Replacements in a minibinder for a DUF393 domain protein

The target is a DUF393 domain-containing protein from Rhodospirillales.

Target sequence: MPEQADRLTVFFDGQCPLCKREISFYQRCRGGDQIAWVDVADWHAHRQVAGLTKQAALARFHVRTTDGKLYNGGQAFAQLWMALPAFRPLGLLGKISAIAWLLDKAYDRFLVLRPVIQRFFR

Starting binder sequence: QTINGVTVKIVDKYFDEDDDADYYVFEVITKKGVRYYKAARVKDDGSATAYAQVGDNYVKITVVNGELTYEASDDYYDAYNQ

The predicted pose of the binder on its target:
């Protein structure tokens, strides 16, 4: 487990079918080889993720930057996008406070709809 | 072979008090250098199994008696639900 990784760390739920599709897409993008991809699905009551409970990691998307800061929701996506050259413009926009706030709200709405969307993909 | 050029190794083992069980943590590195980490519970017989989808690679990871093996898996599609 890369607690103090020298690369951006992405925590995702590997049992979530929609999440797996999104993560697989980003893994294939240029820059995906510079990221540590951590599947938290089998991480029951784990305390080994620095500053992050398993429950929190399963509830929201999280990204830890190389300076040790932990982001969740839309801000976590902005950090992921910064690390992928094709998505860097979106990541830069996501660092703006108003846009970061909007990304978080959009992500919150996605979380409400996720169970319905996943049923469609089954 | 789908696992040709893919490296899997055990990078950690820890005890989870809530589950009263040991877990292995595996590092999967694809030919393109994508790094993926997954934990698997150690069963009562001392074995552990994990399934990983990393980029275009599907890998079944097995540990028996501390011996790590891994292979391409056609069964990965079903693993994300159990």
């Amino acid at each position: 487990m890369p607690e103090q990784a020298d690369r951006l760390t992405v925590f995702f739920d590997g049992q979530c079918p929609l999440c797996k599709r999104e993560i697989s897409f980003y893994q294939r993008c240029r820059g995906g080889d510079q990221i540590a991809w951590v599947d938290v699905a089998d991480w029951h009551a784990h305390r080994q993720v620095a500053g992050l409970t398993k429950q929190a990691a399963l509830a929201r998307f999280h990204v830890r930057t190389t300076d040790g800061k932990l982001y969740n929701g839309g801000q976590a996506f902005a950090q992921l996008w910064m690390a992928l050259p094709a998505f860097r413009p979106l990541g830069l926009l996501g660092k703006i406070s108003a846009i970061a706030w909007l990304l978080d709200k959009a992500y919150d709405r996605f979380l409400v709809l996720r169970p319905v969307i996943q049923r469609f993909f089954r | 072979q789908t696992i040709n050029g893919v490296t899997v190794k055990i990078v950690d083992k820890y005890f989870d008090e809530d589950d009263d069980a040991d877990y292995y943590v595996f590092e999967v590195i694809t030919k393109k250098g994508v790094r993926y980490y997954k934990a698997a519970r150690v069963k009562d017989d001392g074995s552990a199994t994990a399934y990983a989808q990393v980029g275009d690679n599907y890998v079944k990871i097995t540990v028996v008696n501390g011996e790590l093996t891994y292979e391409a898996s056609d069964d990965y599609y079903d693993a994300y639900n159990q």

All structures and effects described here come from calculation, not from experiment.

1. What happens when the starting binder, the first parent, takes Y to W at position 14, D to S at 18 and K to Q at 38? Only K38 has steady contacts, salt bridges to the target's D39 and D42. Prediction: The design is strongly disfavored by the calculation and has no reliable binding arrangement. The loss cannot be traced to any one replacement.

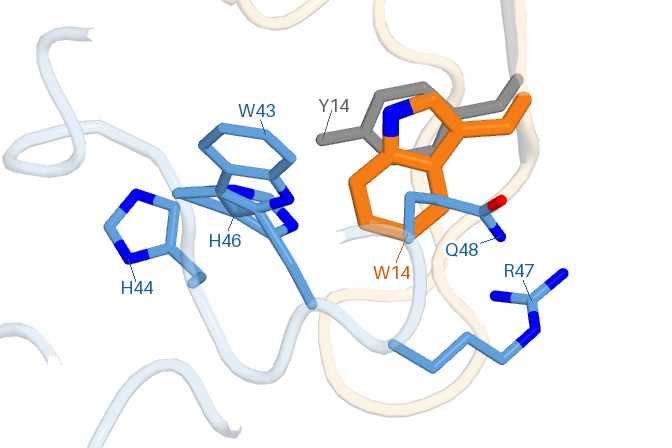
Y to W at 14, overlaid on the parent's pose near target H44 and H46, with the old side chain gray, the new orange and the target blue. Here and below, any dashes link polar atoms that lie close in one sampled model; some don't hold up in repeat predictions, and the text doesn't count them.

2. What about F to Y at position 15, R to V at 35 and Y to F at 80? F15 has no steady contact, R35 pairs backbones with the target's W37 and lies against its R7, and Y80 touches its P17. Prediction: Predicted affinity falls sharply. No dependable complex emerges to show why.

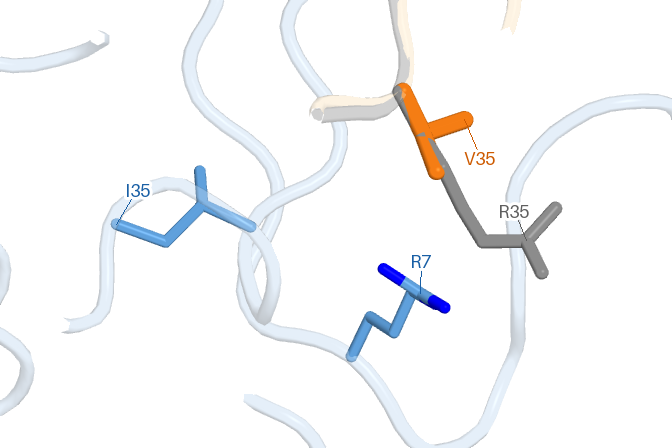
R to V at 35, beside target R7 and I35.

3. How does Y to M at position 36 fare? Y36, on the binder's third strand, touches the target's F12 and hydrogen-bonds to its D39. Prediction: The modelled interface improves, and this design becomes the parent. M36 rests against the target's W37 instead. The binder gains hydrogen bonds to the backbone of target M1 and to D42, while losing a salt bridge to R28. A slimmer side chain may let the strand settle more comfortably.

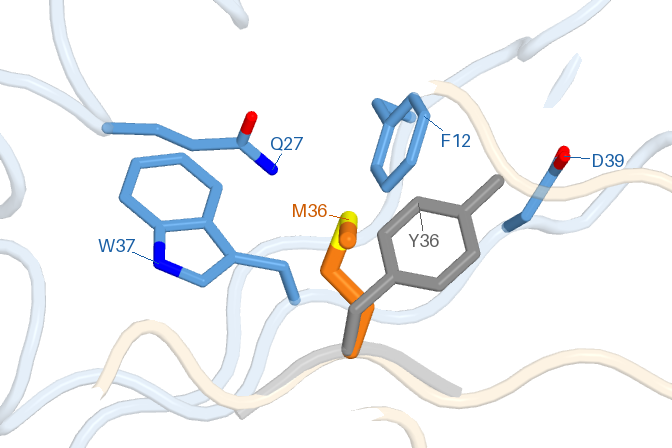
Y to M at 36, among target F12, Q27, W37 and D39.

4. What follows from V to E at position 25, K to D at 31 and A to T at 39? V25 touches the target's P2, K31 has no steady partner, and A39 hydrogen-bonds through its backbone to the target's D42. Prediction: The design comes out ahead and is the new parent. E25 forms a salt bridge with the target's R47 and a hydrogen bond to its M1 backbone. T39 keeps the D42 bond and adds one to R47, while D31 stays free. Giving that arginine polar partners plausibly helps, though no replacement is tested alone.

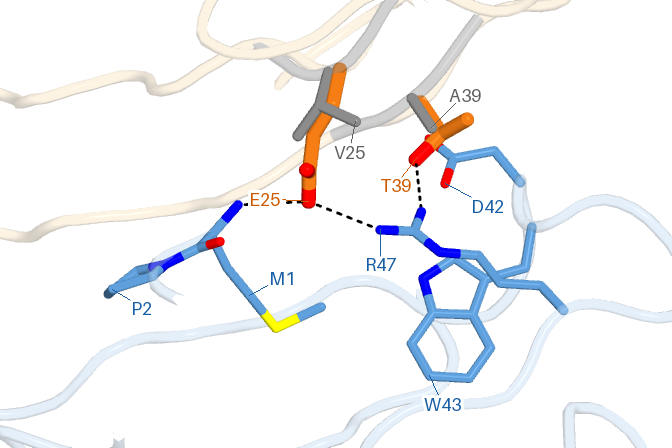
A to T at 39 and V to E at 25, near target M1, D42 and R47.

5. Do D to K at position 12, D to T at 22 and S to A at 73 matter? None of the old residues steadily contacts the target. Prediction: Computed affinity is essentially unchanged, and the parent stays. K12 only grazes the target's E3 and the other two remain unengaged, which probably explains the indifference.

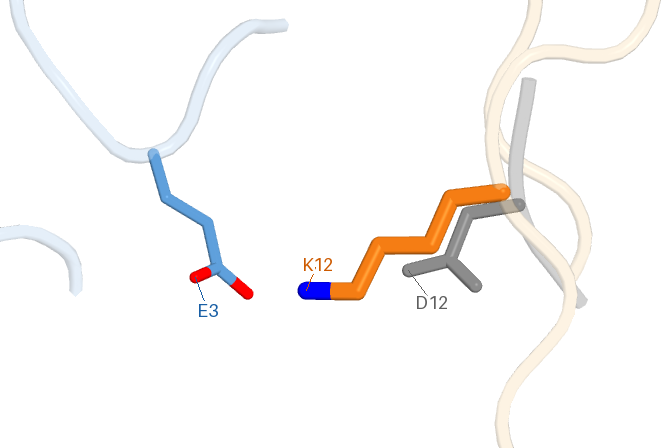
D to K at 12, near target E3.

6. What does D to E at position 18 do? D18 sits in a binder loop against the target's H46. Prediction: The calculation finds little difference, so the parent is kept. The longer E18 adds a hydrogen bond to H46, perhaps too exposed to water to count for much.

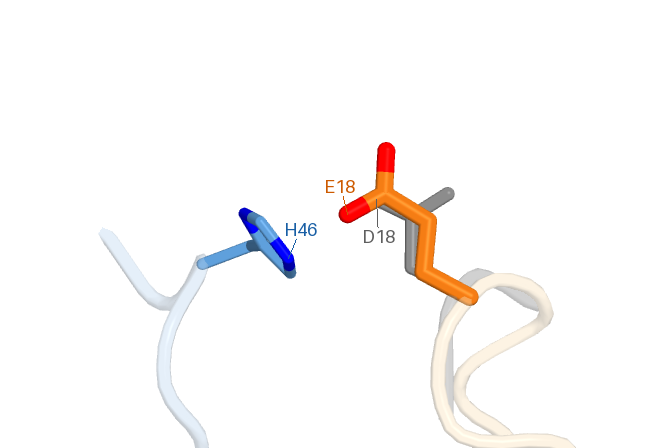
D to E at 18, beside target H46.

7. How do E to S at position 25, G to I at 33 and K to R at 38 combine? E25 engages the target's M1 and R47, G33 brushes its D33, and K38 pairs with its D39 and D42. Prediction: The set is predicted to destabilize the complex severely, leaving no trustworthy pose. Serine cannot form the R47 salt bridge, but either other replacement could also be responsible.

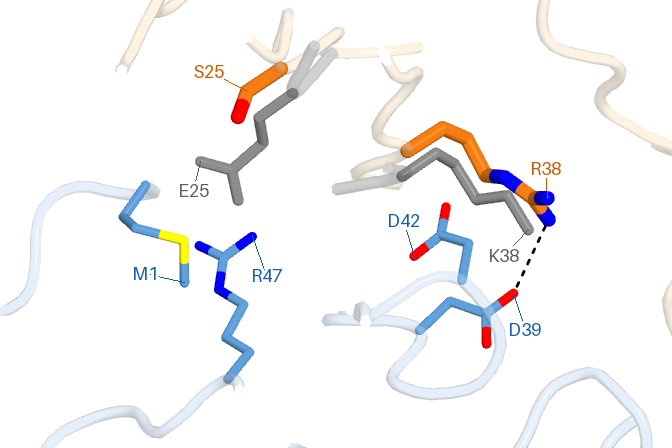
K to R at 38 and E to S at 25, near target M1, D39, D42 and R47.

8. What comes of V to I at position 11, Y to Q at 14 and D to N at 18? V11 grazes the target's M1, Y14 hydrogen-bonds to its H44, and D18 touches its H46. Prediction: The design draws level with the parent, which is retained. I11 remains marginal, Q14 nearly loses H44, and N18 gains a hydrogen bond to H46. Small gains and losses may cancel.

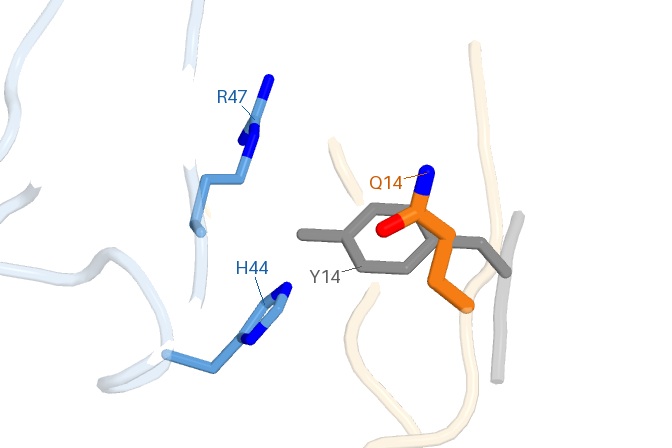
Y to Q at 14, near target H44 and R47.

9. What of M to A at position 36, K to Q at 38 and Y to H at 76? M36 now lightly touches the target's Q27 and W37, K38 makes its salt bridges, and Y76 leans on the target's K20. Prediction: Modelled affinity holds steady, and the parent stands. A36 grazes W37, Q38 hydrogen-bonds to the target's D39, and H76 loses contact. A positive charge at 38 thus seems dispensable here, although new binder contacts with target S24, Q27 and R28 may compensate.

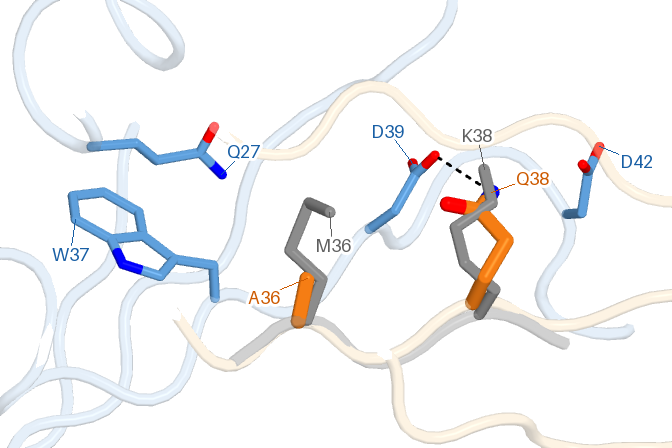
K to Q at 38 and M to A at 36, near target Q27, W37, D39 and D42.

10. What is the effect of Y to L at position 14, Y to F at 37 and K to R at 38? Y14 bonds to the target's H44 and K38 to its D39 and D42. Y37 covers its M1, P2, A36 and V38 and pairs backbones with its W37 and D39. Prediction: The modelled interface deteriorates greatly. R38 keeps the salt bridges and F37 the backbone pairing, but F37 loses P2 and A36, and L14 loses H44. Thinner packing may contribute.

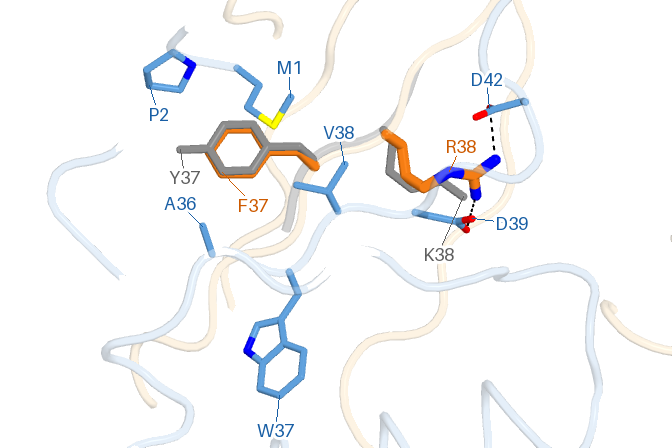
Y to F at 37 and K to R at 38, with target M1, P2, A36 to D39, and D42.

11. How does the binder respond to K to R at position 32, R to E at 35 and T to V at 39? K32 skims the target's D33, R35 lies by its R7, and T39 bonds to its D42 and R47. Prediction: This design falls far behind, with no credible modelled complex. Valine lacks threonine's hydroxyl, one possible cause. Removing the like-charge pairing with R7 is evidently not enough to offset the damage.

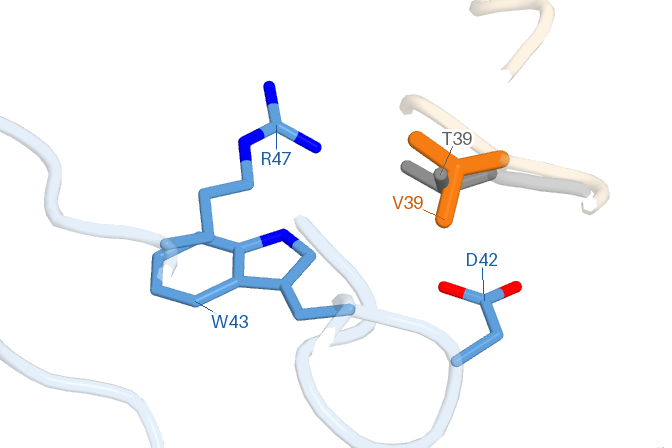
T to V at 39, overlaid on the parent's pose near target D42, W43 and R47.

12. What results from Y to M at position 14, R to Q at 35 and Y to G at 37? Y14 contacts the target's H44, while R35 and Y37 pair with its strand at W37 and D39. Prediction: The calculation heavily disfavors the design and cannot place it with confidence. Glycine removes the ring and tends to loosen strands, making it a likely but unproven cause.

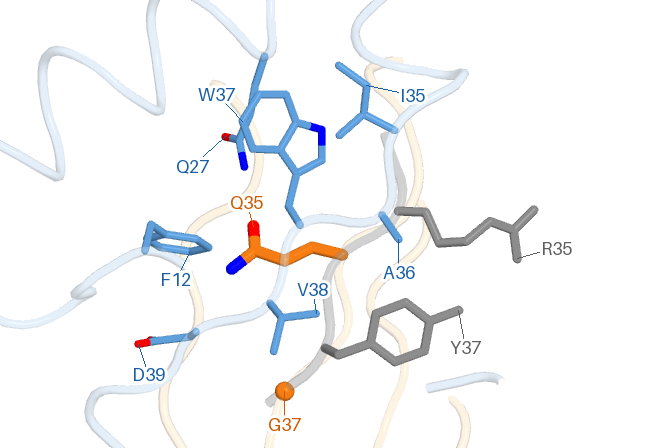
Y to G at 37 and R to Q at 35, overlaid on the parent's pose along target I35 to D39.

13. What does R to W at position 35 do by itself? R35 pairs backbones with the target's W37 and lies against the similarly charged R7. Prediction: Predicted affinity drops. W35 keeps the pairing and touches the target's Q27, D33 and W37, while binder Y37 loses target A36. The bulky ring may shift the strand, though the contacts give no clear explanation.

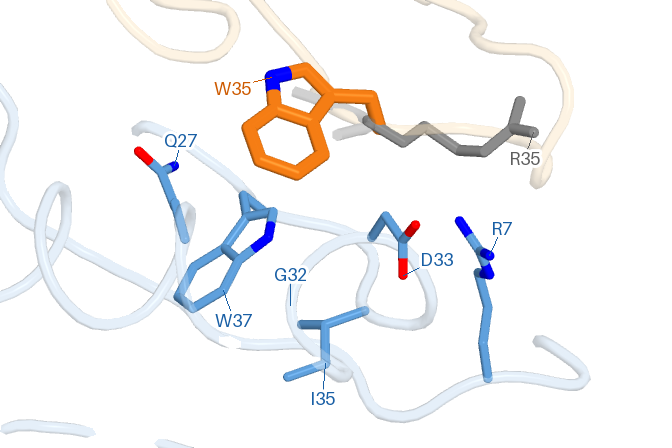
R to W at 35, among target R7, Q27, D33 and W37.

14. Where do D to T at position 18, D to K at 19 and T to Y at 39 lead? D18 touches the target's H46, D19 grazes its H44 and A45, and T39 bonds to its D42 and R47. Prediction: The design trails by a wide margin, without a dependable pose. Tyrosine may be too large for position 39, or the loop's lost negative charge may matter.

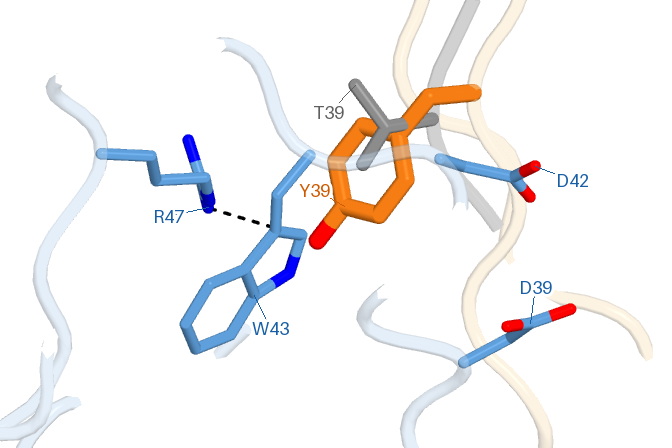
T to Y at 39, near target D39, D42, W43 and R47.

15. What happens with D to K at position 12, D to E at 18 and T to N at 30? Only D18 has a steady contact, with the target's H46. Prediction: The combination is predicted to stabilize the complex and becomes the parent. E18 hydrogen-bonds to H46, K12 grazes target E3, and N30 stays free. Elsewhere the binder gains contacts with target F12, Q27 and R28. Designs 5 and 6 carry K12 and E18 separately without benefit, so the source of the gain is unclear.

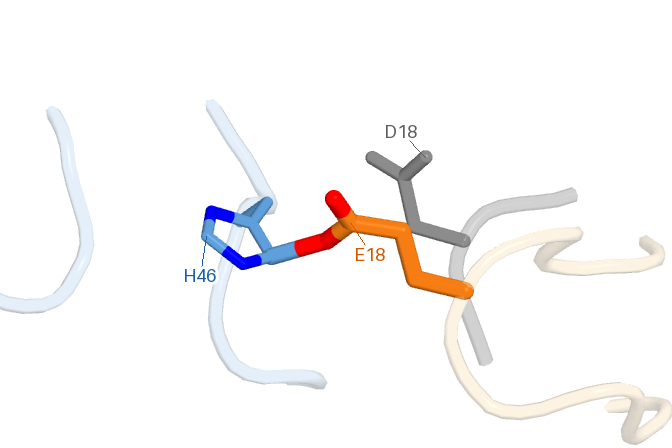
D to E at 18, next to target H46.

16. How does V to Y at position 34 turn out? V34 rests against the target's Q27. Prediction: The calculation disfavors it, and the parent remains. Y34 keeps Q27, reaches the target's G32 and D33, and hydrogen-bonds to its C29 backbone. These added contacts do not explain the decline, although the ring may crowd the site.

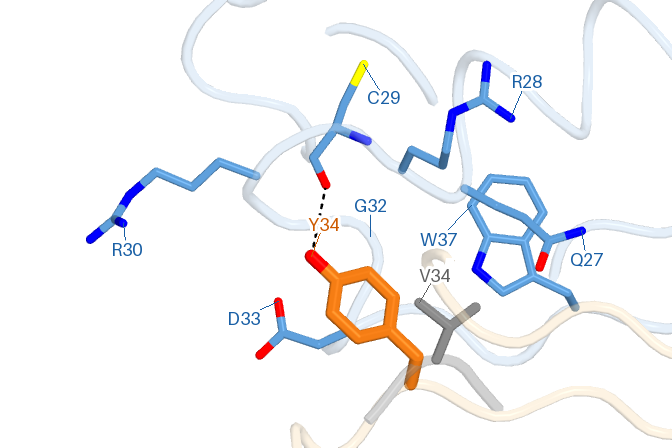
V to Y at 34, among target Q27, C29, G32 and D33.

17. What about K to D at position 32, R to V at 35 and T to N at 39? K32 brushes the target's D33, R35 pairs with its W37, and T39 bonds to its D42 and R47. Prediction: Computed affinity falls steeply, and no reliable complex is found. Positions 35 and 39 both lie on the pairing strand, which may be disturbed, but the effects cannot be separated.

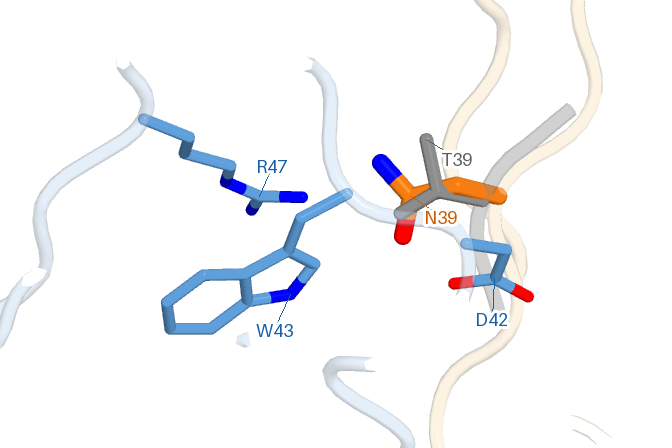
T to N at 39, overlaid on the parent's pose near target D42, W43 and R47.

The best overall is design 15, which comes out far ahead of the start in the prediction and has a confidently modelled interface. It carries K12, E18, E25, N30, D31, M36 and T39.

Final binder sequence: QTINGVTVKIVKKYFDEEDDADYYEFEVINDKGVRMYKTARVKDDGSATAYAQVGDNYVKITVVNGELTYEASDDYYDAYNQ

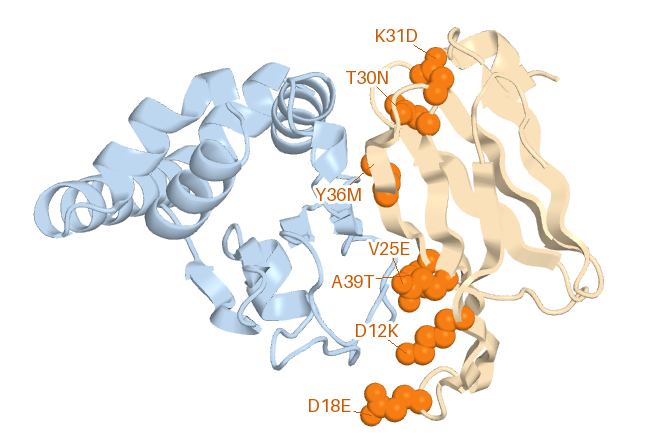
The final complex, with the target pale blue, the binder pale orange and the replaced side chains as orange spheres.

The predictions favor a binder whose strand at positions 34 to 39 pairs with the target's backbone at W37 and D39. Along it they favor compact valine at 34, arginine at 35, methionine over tyrosine at 36, and tyrosine at 37 against target M1, A36 and V38. Binder K38 meets the target's D39 and D42, though glutamine can be tolerated. Threonine at 39 and glutamate at 25 together engage target R47, while polar residues at 14, 16 and 18 meet target H44 and H46.

The calculations argue against large rings at 34 and 35, despite their extra contacts. Replacing R35, Y37 or T39, or putting arginine at 38, always accompanies a predicted loss, although most of that evidence comes from combined replacements.